# Editing a nanobody against a DUF4224 protein

The target was a DUF4224 domain-containing protein from Betaproteobacteria.

Target sequence: MSEFLSREDVVILTGRKRATAQITALRSMGVPYLVNAAGNPVVPVAVITGIFRQPEKISHSGWQSAKVQHG

Starting nanobody, numbered sequentially rather than by an antibody scheme: QVQLQESGGGLVQAGGSLRLSCAASGHTSSRYVTGWFRQAPGKEREFVGAILLSRGITSYADSVKDRFTISRDNAKNTVYLEMNNLKPEDTAVYYCAAKDPGSPLTLREGAFAYWGQGTQVTVSS

Co-folded model of the target and the binder:
């Protein structure tokens, strides 16, 4: 798998096609990004998939970290 | 501009299984994360699980981990919630939700812009 989101993935993530608009959106979303030599944003896949693999930021009073052993 | 419609809810005995569907229409190419939430009477809505549509990566609330499975059929713009070994405490209205482009990168319910109307799941003992 690619270590970075494809160009299409960045369009889907930000809703923007132009690099400057994509960068603006990524900043307001709080998404870390790199800028390549052509001026385009590049987003590591791990930034996106990390919210799925390490739910500590998702875990709070509304849906608990209660382990499978409870249920 | 995405419309979501849940289906597949109903009455099922404890220990049973049920599959919910979340069909998307409209600007479906802008979807990237679909989440499932549920709300029991008198309780706050709680996260059940979510899927990253492009890669199929899932996350689940601890209370349903190993019993529920989320999958997708991108050709049909549909996400599924397979619920196994159902318990009376799983009784709730189940909602699917989708993030809009540019929304905060989190799975909290406030980060989801589009919501279905919900489908009732009732688990009898």
């Amino acid at each position: 798998m690619s270590e970075f989101l494809s160009r299409e993935d960045v369009v889907i993530l930000t809703g923007r096609k132009r690099a400057t608009a994509q960068i603006t959106a990524l900043r307001s979303m709080g998404v870390p990004y790199l800028v390549n030599a052509a001026g385009n944003p590049v987003v590591p896949v791990a930034v996106i998939t990390g919210i799925f693999r390490q739910p500590e930021k998702i875990s709070h009073s509304g849906w608990q970290s209660a382990k499978v052993q409870h249920g | 501009q995405v419309q979501l419609q849940e289906s597949g809810g109903g009455l099922v005995q404890a220990g049973g299984s049920l599959r919910l569907s979340c069909a998307a229409s409209g600007h479906t190419s802008s979807r990237y994360v679909t989440g499932w939430f549920r709300q029991a009477p008198g309780k706050e809505r709680e996260f059940v699980g979510a899927i990253l549509l492009s890669r199929g990566i899932t996350s689940y609330a601890d209370s349903v981990k190993d019993r529920f499975t989320i999958s997708r059929d991108n050709a049909k713009n549909t996400v599924y919630l397979e619920m196994n070994n159902l318990k009376p405490e799983d009784t709730a209205v189940y909602y699917c939700a989708a993030k809009d482009p540019g929304s905060p990168l989190t799975l909290r319910e406030g980060a989801f812009a589009y919501w279905g109307q919900g489908t009732q799941v009732t688990v009898s003992s």

Nothing was measured in a laboratory: all structures and effects on binding were computed predictions.

## CDR2 and CDR3 along the target's helices

Design 1 combined the edits R55G and S103Y. In the starting nanobody, R55 of CDR2 lay against target V45, while S103 of CDR3 only grazed target M29. The pair was predicted to be tolerated, with essentially no change in binding, and the starting nanobody remained the parent sequence. G55 made marginal contact with target D9, as did Y103 with target M29. The binder shifted, bringing its L53 against target L5, D9 and I12 but separating its Y32, V33 and L105 from target I12, F52 and V31, respectively. These gains and losses may have cancelled.

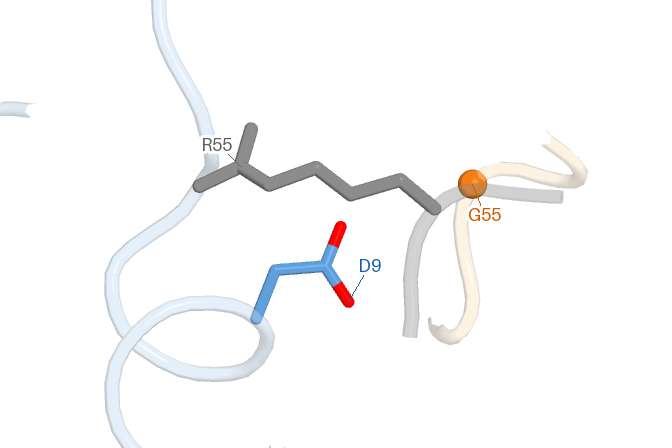
R55G near target D9, with the old binder overlaid on the new pose, the old side chain in gray, the new one in orange and the target residue in blue. Dashes in these pictures mark polar contacts in a single prediction; the text goes by what most predictions agree on, which may be fewer bonds.

Design 2 made the single edit P101F in CDR3, where the proline had rested on target G15. Predicted binding was weaker, and the edit was dropped. The binder could not be placed reliably, so its new contacts were unknown. A phenyl ring may have been too large for a site so close to the target's backbone.

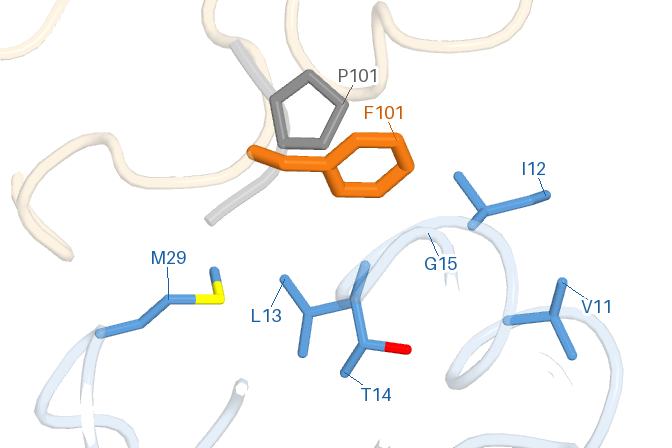
P101F beside target V11 through G15 and M29.

Design 3 paired L52Y in CDR2 with L107R in CDR3. Binder L52 had touched target I48 and F52, and binder L107 had touched target I51 and F52. Together the edits were predicted to be advantageous, and this design became the parent sequence.

Y52 kept the leucine's partners and also reached target L13, whereas R107 only skimmed target F52 through E56. In the shifted pose, binder T58 gained a backbone hydrogen bond to target R53, and binder L105 left target V31 and I48. The aromatic ring plausibly covered more of the hydrophobic surface, although neither edit was tried alone.

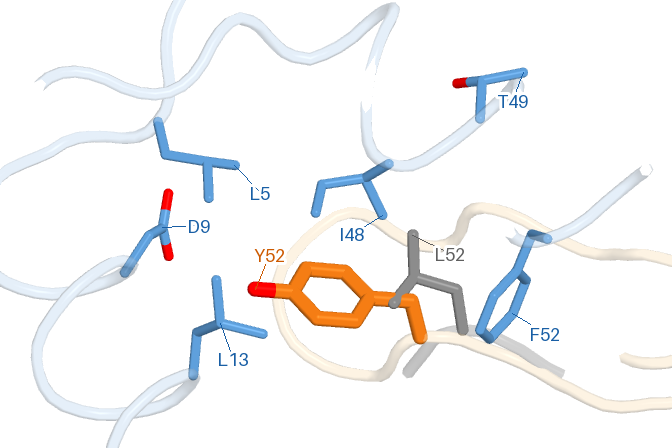
L52Y among target L5, D9, L13, I48, T49 and F52.

## Around target G15 and F52

Design 4 introduced I51T and L105R. Binder I51, in CDR2, had scarcely reached target F52, while binder L105 had leaned on the target's own I51. The pair was predicted to destabilize the complex severely and was not kept. No dependable binding geometry emerged. Putting a charge against a hydrophobic patch was one likely cost, though the threonine may also have contributed.

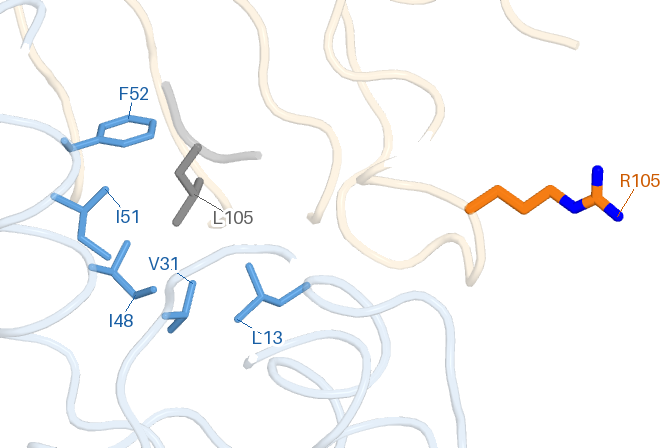
L105R overlaid on the parent's pose, with target L13, V31, I48, I51 and F52.

In design 5, P101I replaced the proline next to target G15 with isoleucine. Predicted binding was much weaker, so proline stayed. The modelled complex was too uncertain to yield contacts, but the result resembled that for phenylalanine, suggesting little room for either a branched or an aromatic side chain.

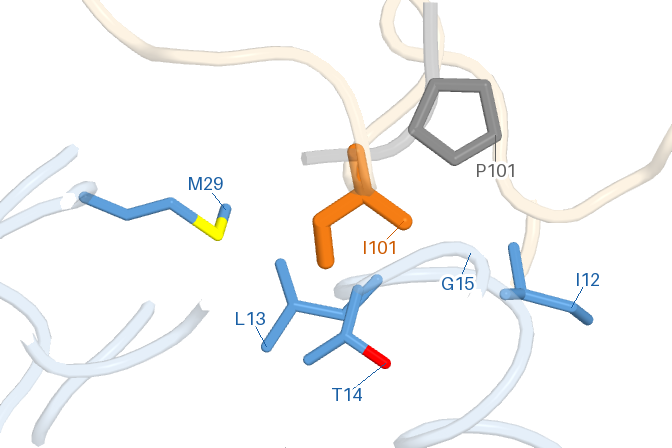
P101I on the parent's pose, beside target I12 through G15 and M29.

Design 6 carried Y32R and I51W. Binder Y32, in CDR1, had covered target I12 and L13, and binder I51 had lain at the edge of target F52. The combination was predicted to be damaging and was set aside. The binder's position was unresolved. Arginine may have been a poor substitute for a flat ring over aliphatic side chains, but its effect could not be separated from that of the tryptophan.

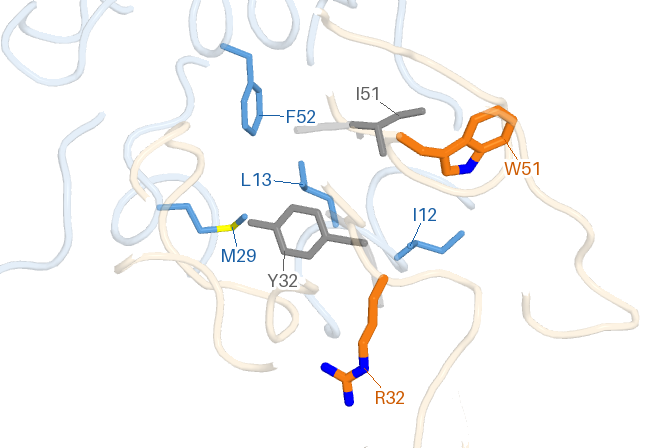
Y32R and I51W with target I12, L13, M29 and F52.

Design 7 joined P101F to R107E. The proline had contacted target G15, and the arginine had brushed target F52 through E56. Predicted binding fell far below that of the parent sequence, which was retained. No trustworthy arrangement was found. P101F had already been unfavorable alone in the starting nanobody, and a glutamate near target E56 might have added charge repulsion.

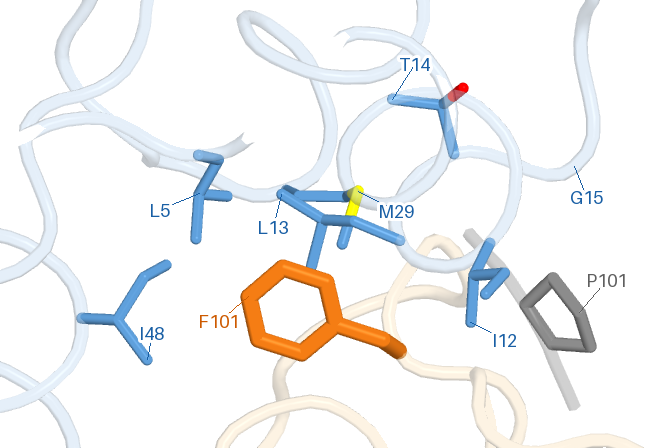
P101F superimposed on the parent's pose, with target residues including I12 through G15 and M29.

The edits in design 8 were I51S, at the light contact with target F52, and P101L, at the contact with target G15. They were predicted to be highly damaging, and neither was adopted. Contacts could not be assigned. Leucine fitted the pattern of excess bulk at binder position 101, while serine may have removed support from beneath CDR2.

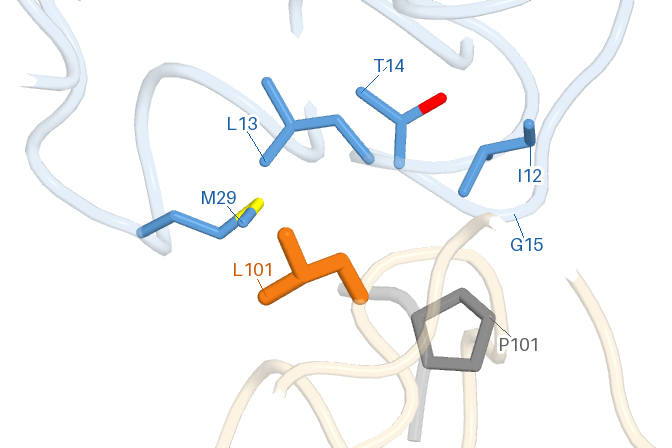
P101L laid onto the parent's pose, near target I12 through G15 and M29.

## The target's D9 to G15 stretch and the base of CDR2

Design 9 combined S54G in CDR2 with S103D in CDR3. Binder S54 had formed a hydrogen bond with target D9, and binder S103 had lightly touched target M29. The edits were predicted to destabilize the complex and were discarded. Although the structure was uncertain, glycine necessarily removed the serine hydroxyl, and aspartate may have been costly to shield from water beside a methionine.

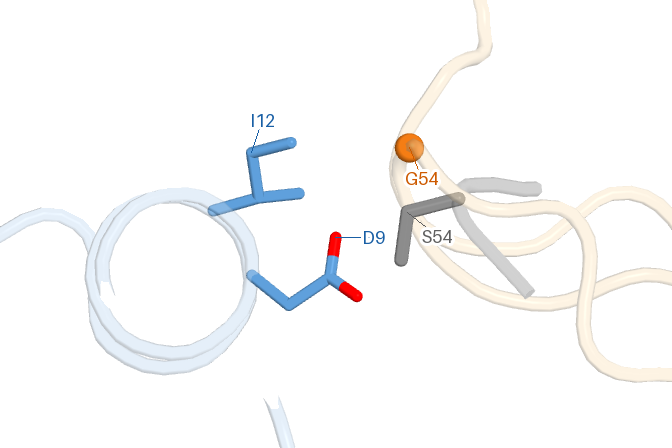
S54G with target D9 and I12.

Design 10 made the edits S54M and G102L. Both original residues had formed hydrogen bonds, S54 with target D9, and G102 from its own backbone to that of target L13. Much weaker binding was predicted, leaving the parent sequence in place. The binder had no well-defined position. Methionine lacked the serine's hydroxyl, and a side chain at position 102 may have held the two backbones apart.

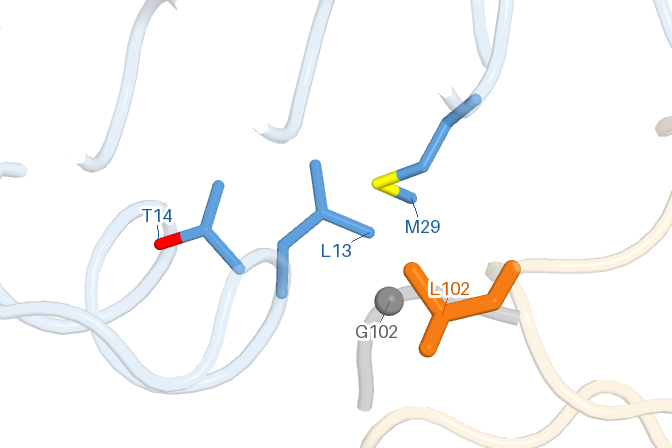
G102L beside target L13, T14 and M29.

In design 11, I51W altered the residue bordering target F52, and G102H altered the backbone partner of target L13. This pair was predicted to be severely damaging and was not carried forward. No reliable contacts could be read. Histidine might have crowded the backbone hydrogen bond, tryptophan might have distorted CDR2, or both.

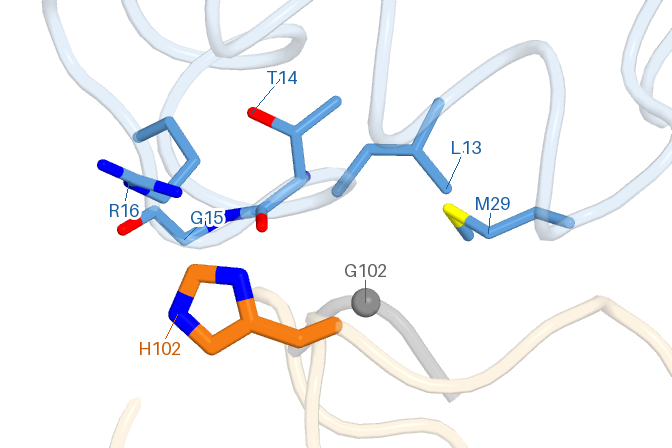
G102H overlaid on the parent's pose, with target L13 through R16 and M29.

Design 12 contained only I51P, at a binder residue that had made glancing contact with target F52. The edit was predicted to destabilize the complex greatly, and isoleucine was kept. The pose was undetermined, and so slight an original contact did not explain the loss. This residue usually points into a nanobody's core, so proline probably disturbed the strand leading into CDR2.

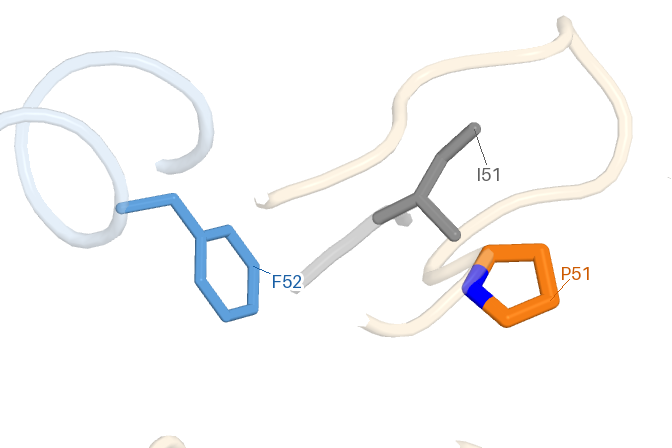
I51P near target F52.

Design 13 made the edit P101S, at the proline that had rested on target G15. Predicted binding was stronger, and S101 joined Y52 and R107 in the parent sequence. In place of the proline's packing contact, serine formed a hydrogen bond to the backbone of target I12. Backbone groups near the end of a helix often lack partners, and a small polar side chain could apparently reach one where the larger hydrophobic residues had fitted poorly.

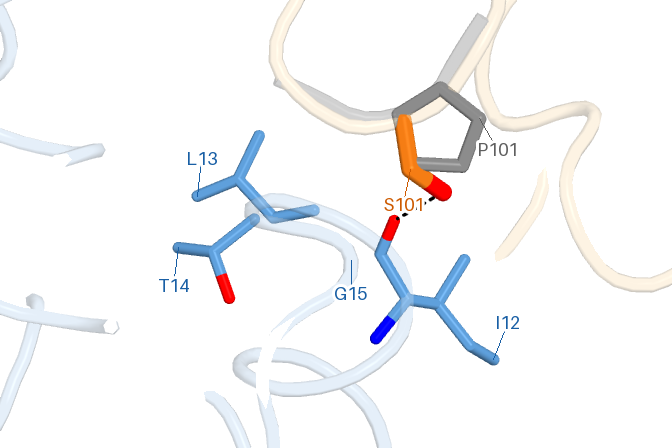
P101S with target I12, L13, T14 and G15.

Design 14 brought together Y32D and S54K. In the new parent sequence, Y32 had lain against target L13, and S54 had kept its hydrogen bond to target D9. The edits were predicted to be very damaging and were rejected. With no credible placement of the binder, there was no evidence that the lysine paired with target D9. Exchanging a ring for a carboxylate beside a leucine probably cost hydrophobic contact, and lysine may have been too long for the serine's site.

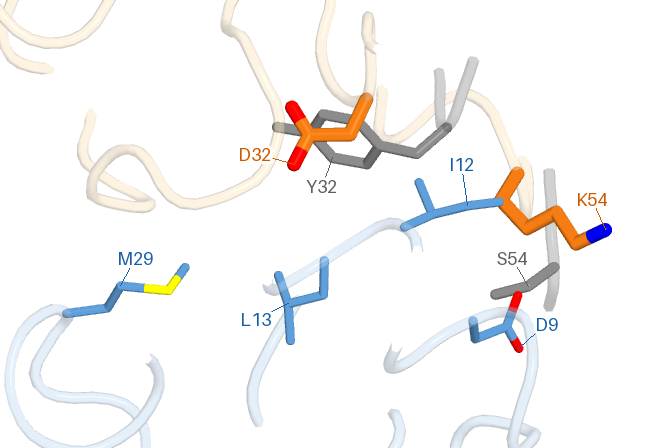
S54K and Y32D with target D9, I12, L13 and M29.

Design 15 changed adjacent CDR3 residues through S101Y and G102K. The originals had made hydrogen bonds to the backbones of target I12 and L13, respectively. Predicted binding was far weaker, and both were retained. The new geometry was unclear, but two large side chains seemed likely to obstruct the close approach that those bonds required.

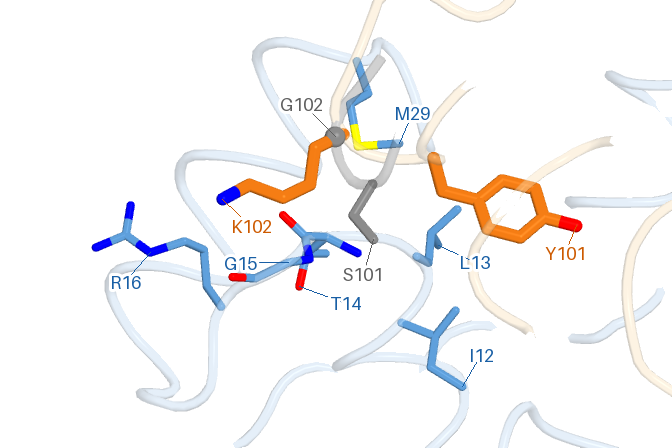
S101Y and G102K on the parent's pose, alongside target I12 through R16 and M29.

## The surface from target L5 to P55

In design 16, I51Y placed tyrosine where the binder's isoleucine had just reached target F52. It was predicted to destabilize the complex sharply and was left out. Y51 found no consistent target partner. Binder L53 gained contact with target L5, I12 and L13, but binder V33 and A50 lost target F52, and binder R55 lost target L5. As with proline, the effect was probably indirect, with isoleucine needed to hold its neighbors in position.

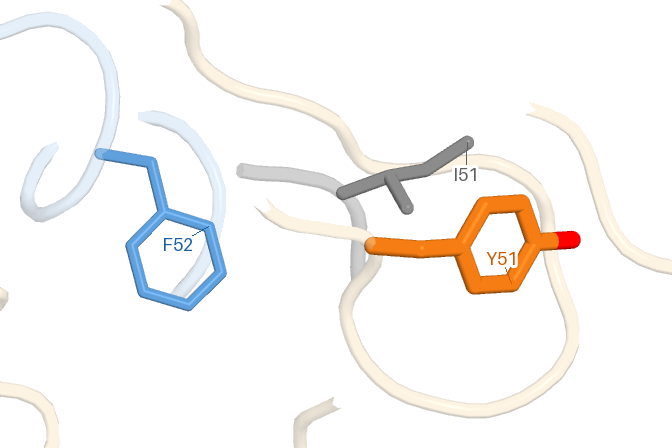
I51Y in the vicinity of target F52.

Design 17 paired G102D with T106I in CDR3. The glycine had shared a backbone hydrogen bond with target L13, and the threonine had made faint contact with target E56. The prediction was for much weaker binding, so the parent sequence stood. No clear binding mode emerged. Every replacement of G102 had accompanied a large loss, suggesting a need for glycine, although each had come with a second edit.

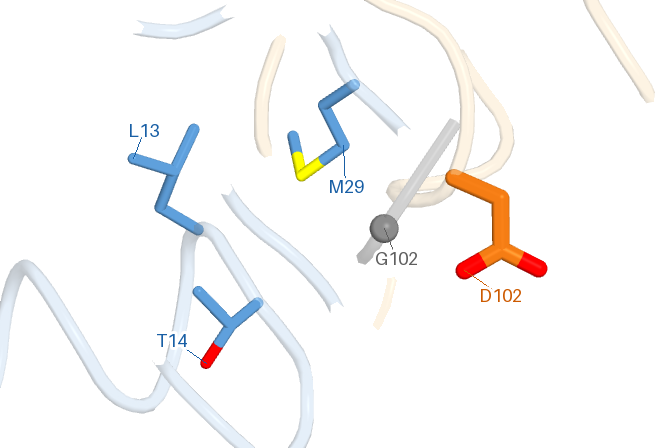
G102D superimposed on the parent's pose, with target L13, T14 and M29.

Design 18 combined R55W and R107F. In the parent sequence, R55 had formed a salt bridge with target D9, a hydrogen bond to the backbone of target F4 and a packing contact with target L5. Binder R107 had only grazed target Q54 and E56. The pair was predicted to stabilize the complex greatly, and both edits were kept.

W55 lay against target L5 and V45 and formed a hydrogen bond with target D9, while F107 settled on target F52 and P55. The pose shifted, bringing binder Y32, Y52 and I57 against target M29, L5 and F52, respectively. Binder A50 left target F52, and the hydrogen bonds from binder S54 to target D9 and from binder T58 to target R53 disappeared. Broader hydrophobic burial probably outweighed the lost polar interactions, though the share of each edit was unknown.

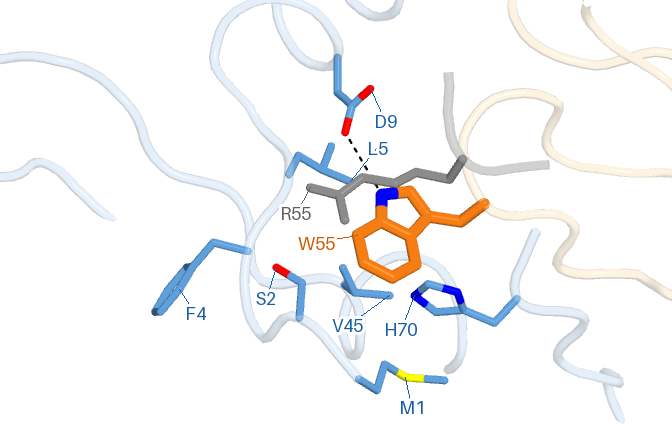
R55W among target residues including F4, L5, D9 and V45.

## The interface as a whole

Design 18 was the best overall. It carried L52Y, R55W, P101S and L107F relative to the starting nanobody, and its predicted binding was far stronger, with a confidently modelled interface.

Final sequence: QVQLQESGGGLVQAGGSLRLSCAASGHTSSRYVTGWFRQAPGKEREFVGAIYLSWGITSYADSVKDRFTISRDNAKNTVYLEMNNLKPEDTAVYYCAAKDSGSPLTFREGAFAYWGQGTQVTVSS

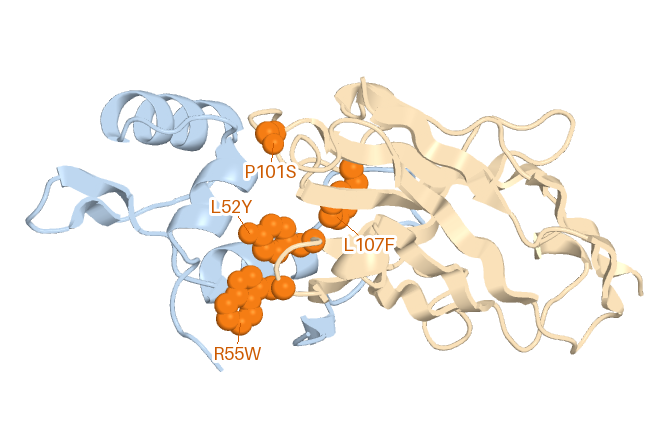
The whole final complex, with the target in pale blue, the binder in pale orange and the side chains that differ from the start as orange spheres.

The predictions favored a binder that covered the target's hydrophobic surface with aromatic and aliphatic side chains. Target F52 was central, surrounded by binder V33, Y52, I57, S59, L105 and F107, with S59 also hydrogen bonding to its backbone. Binder Y52 and W55 extended this cover to target L5, V45 and I48, and the tryptophan still offered a hydrogen bond to target D9. The ring of binder Y32 covered target I12, L13 and M29.

Where CDR3 met the target's backbone, the predictions favored small residues: serine at binder position 101 for the bond to target I12, and glycine at 102 for the bond to target L13. Farther along the loop, binder L105 combined a backbone hydrogen bond to target M29 with hydrophobic contact to target V31 and I51.

The clearest things to avoid were bulk at binder position 101 and replacement of binder I51, which appeared to matter despite hardly meeting the target. On the less certain evidence of paired edits, the predictions also disfavored adding a side chain at binder position 102, putting a charge at 32 or 105, and replacing the serine at 54.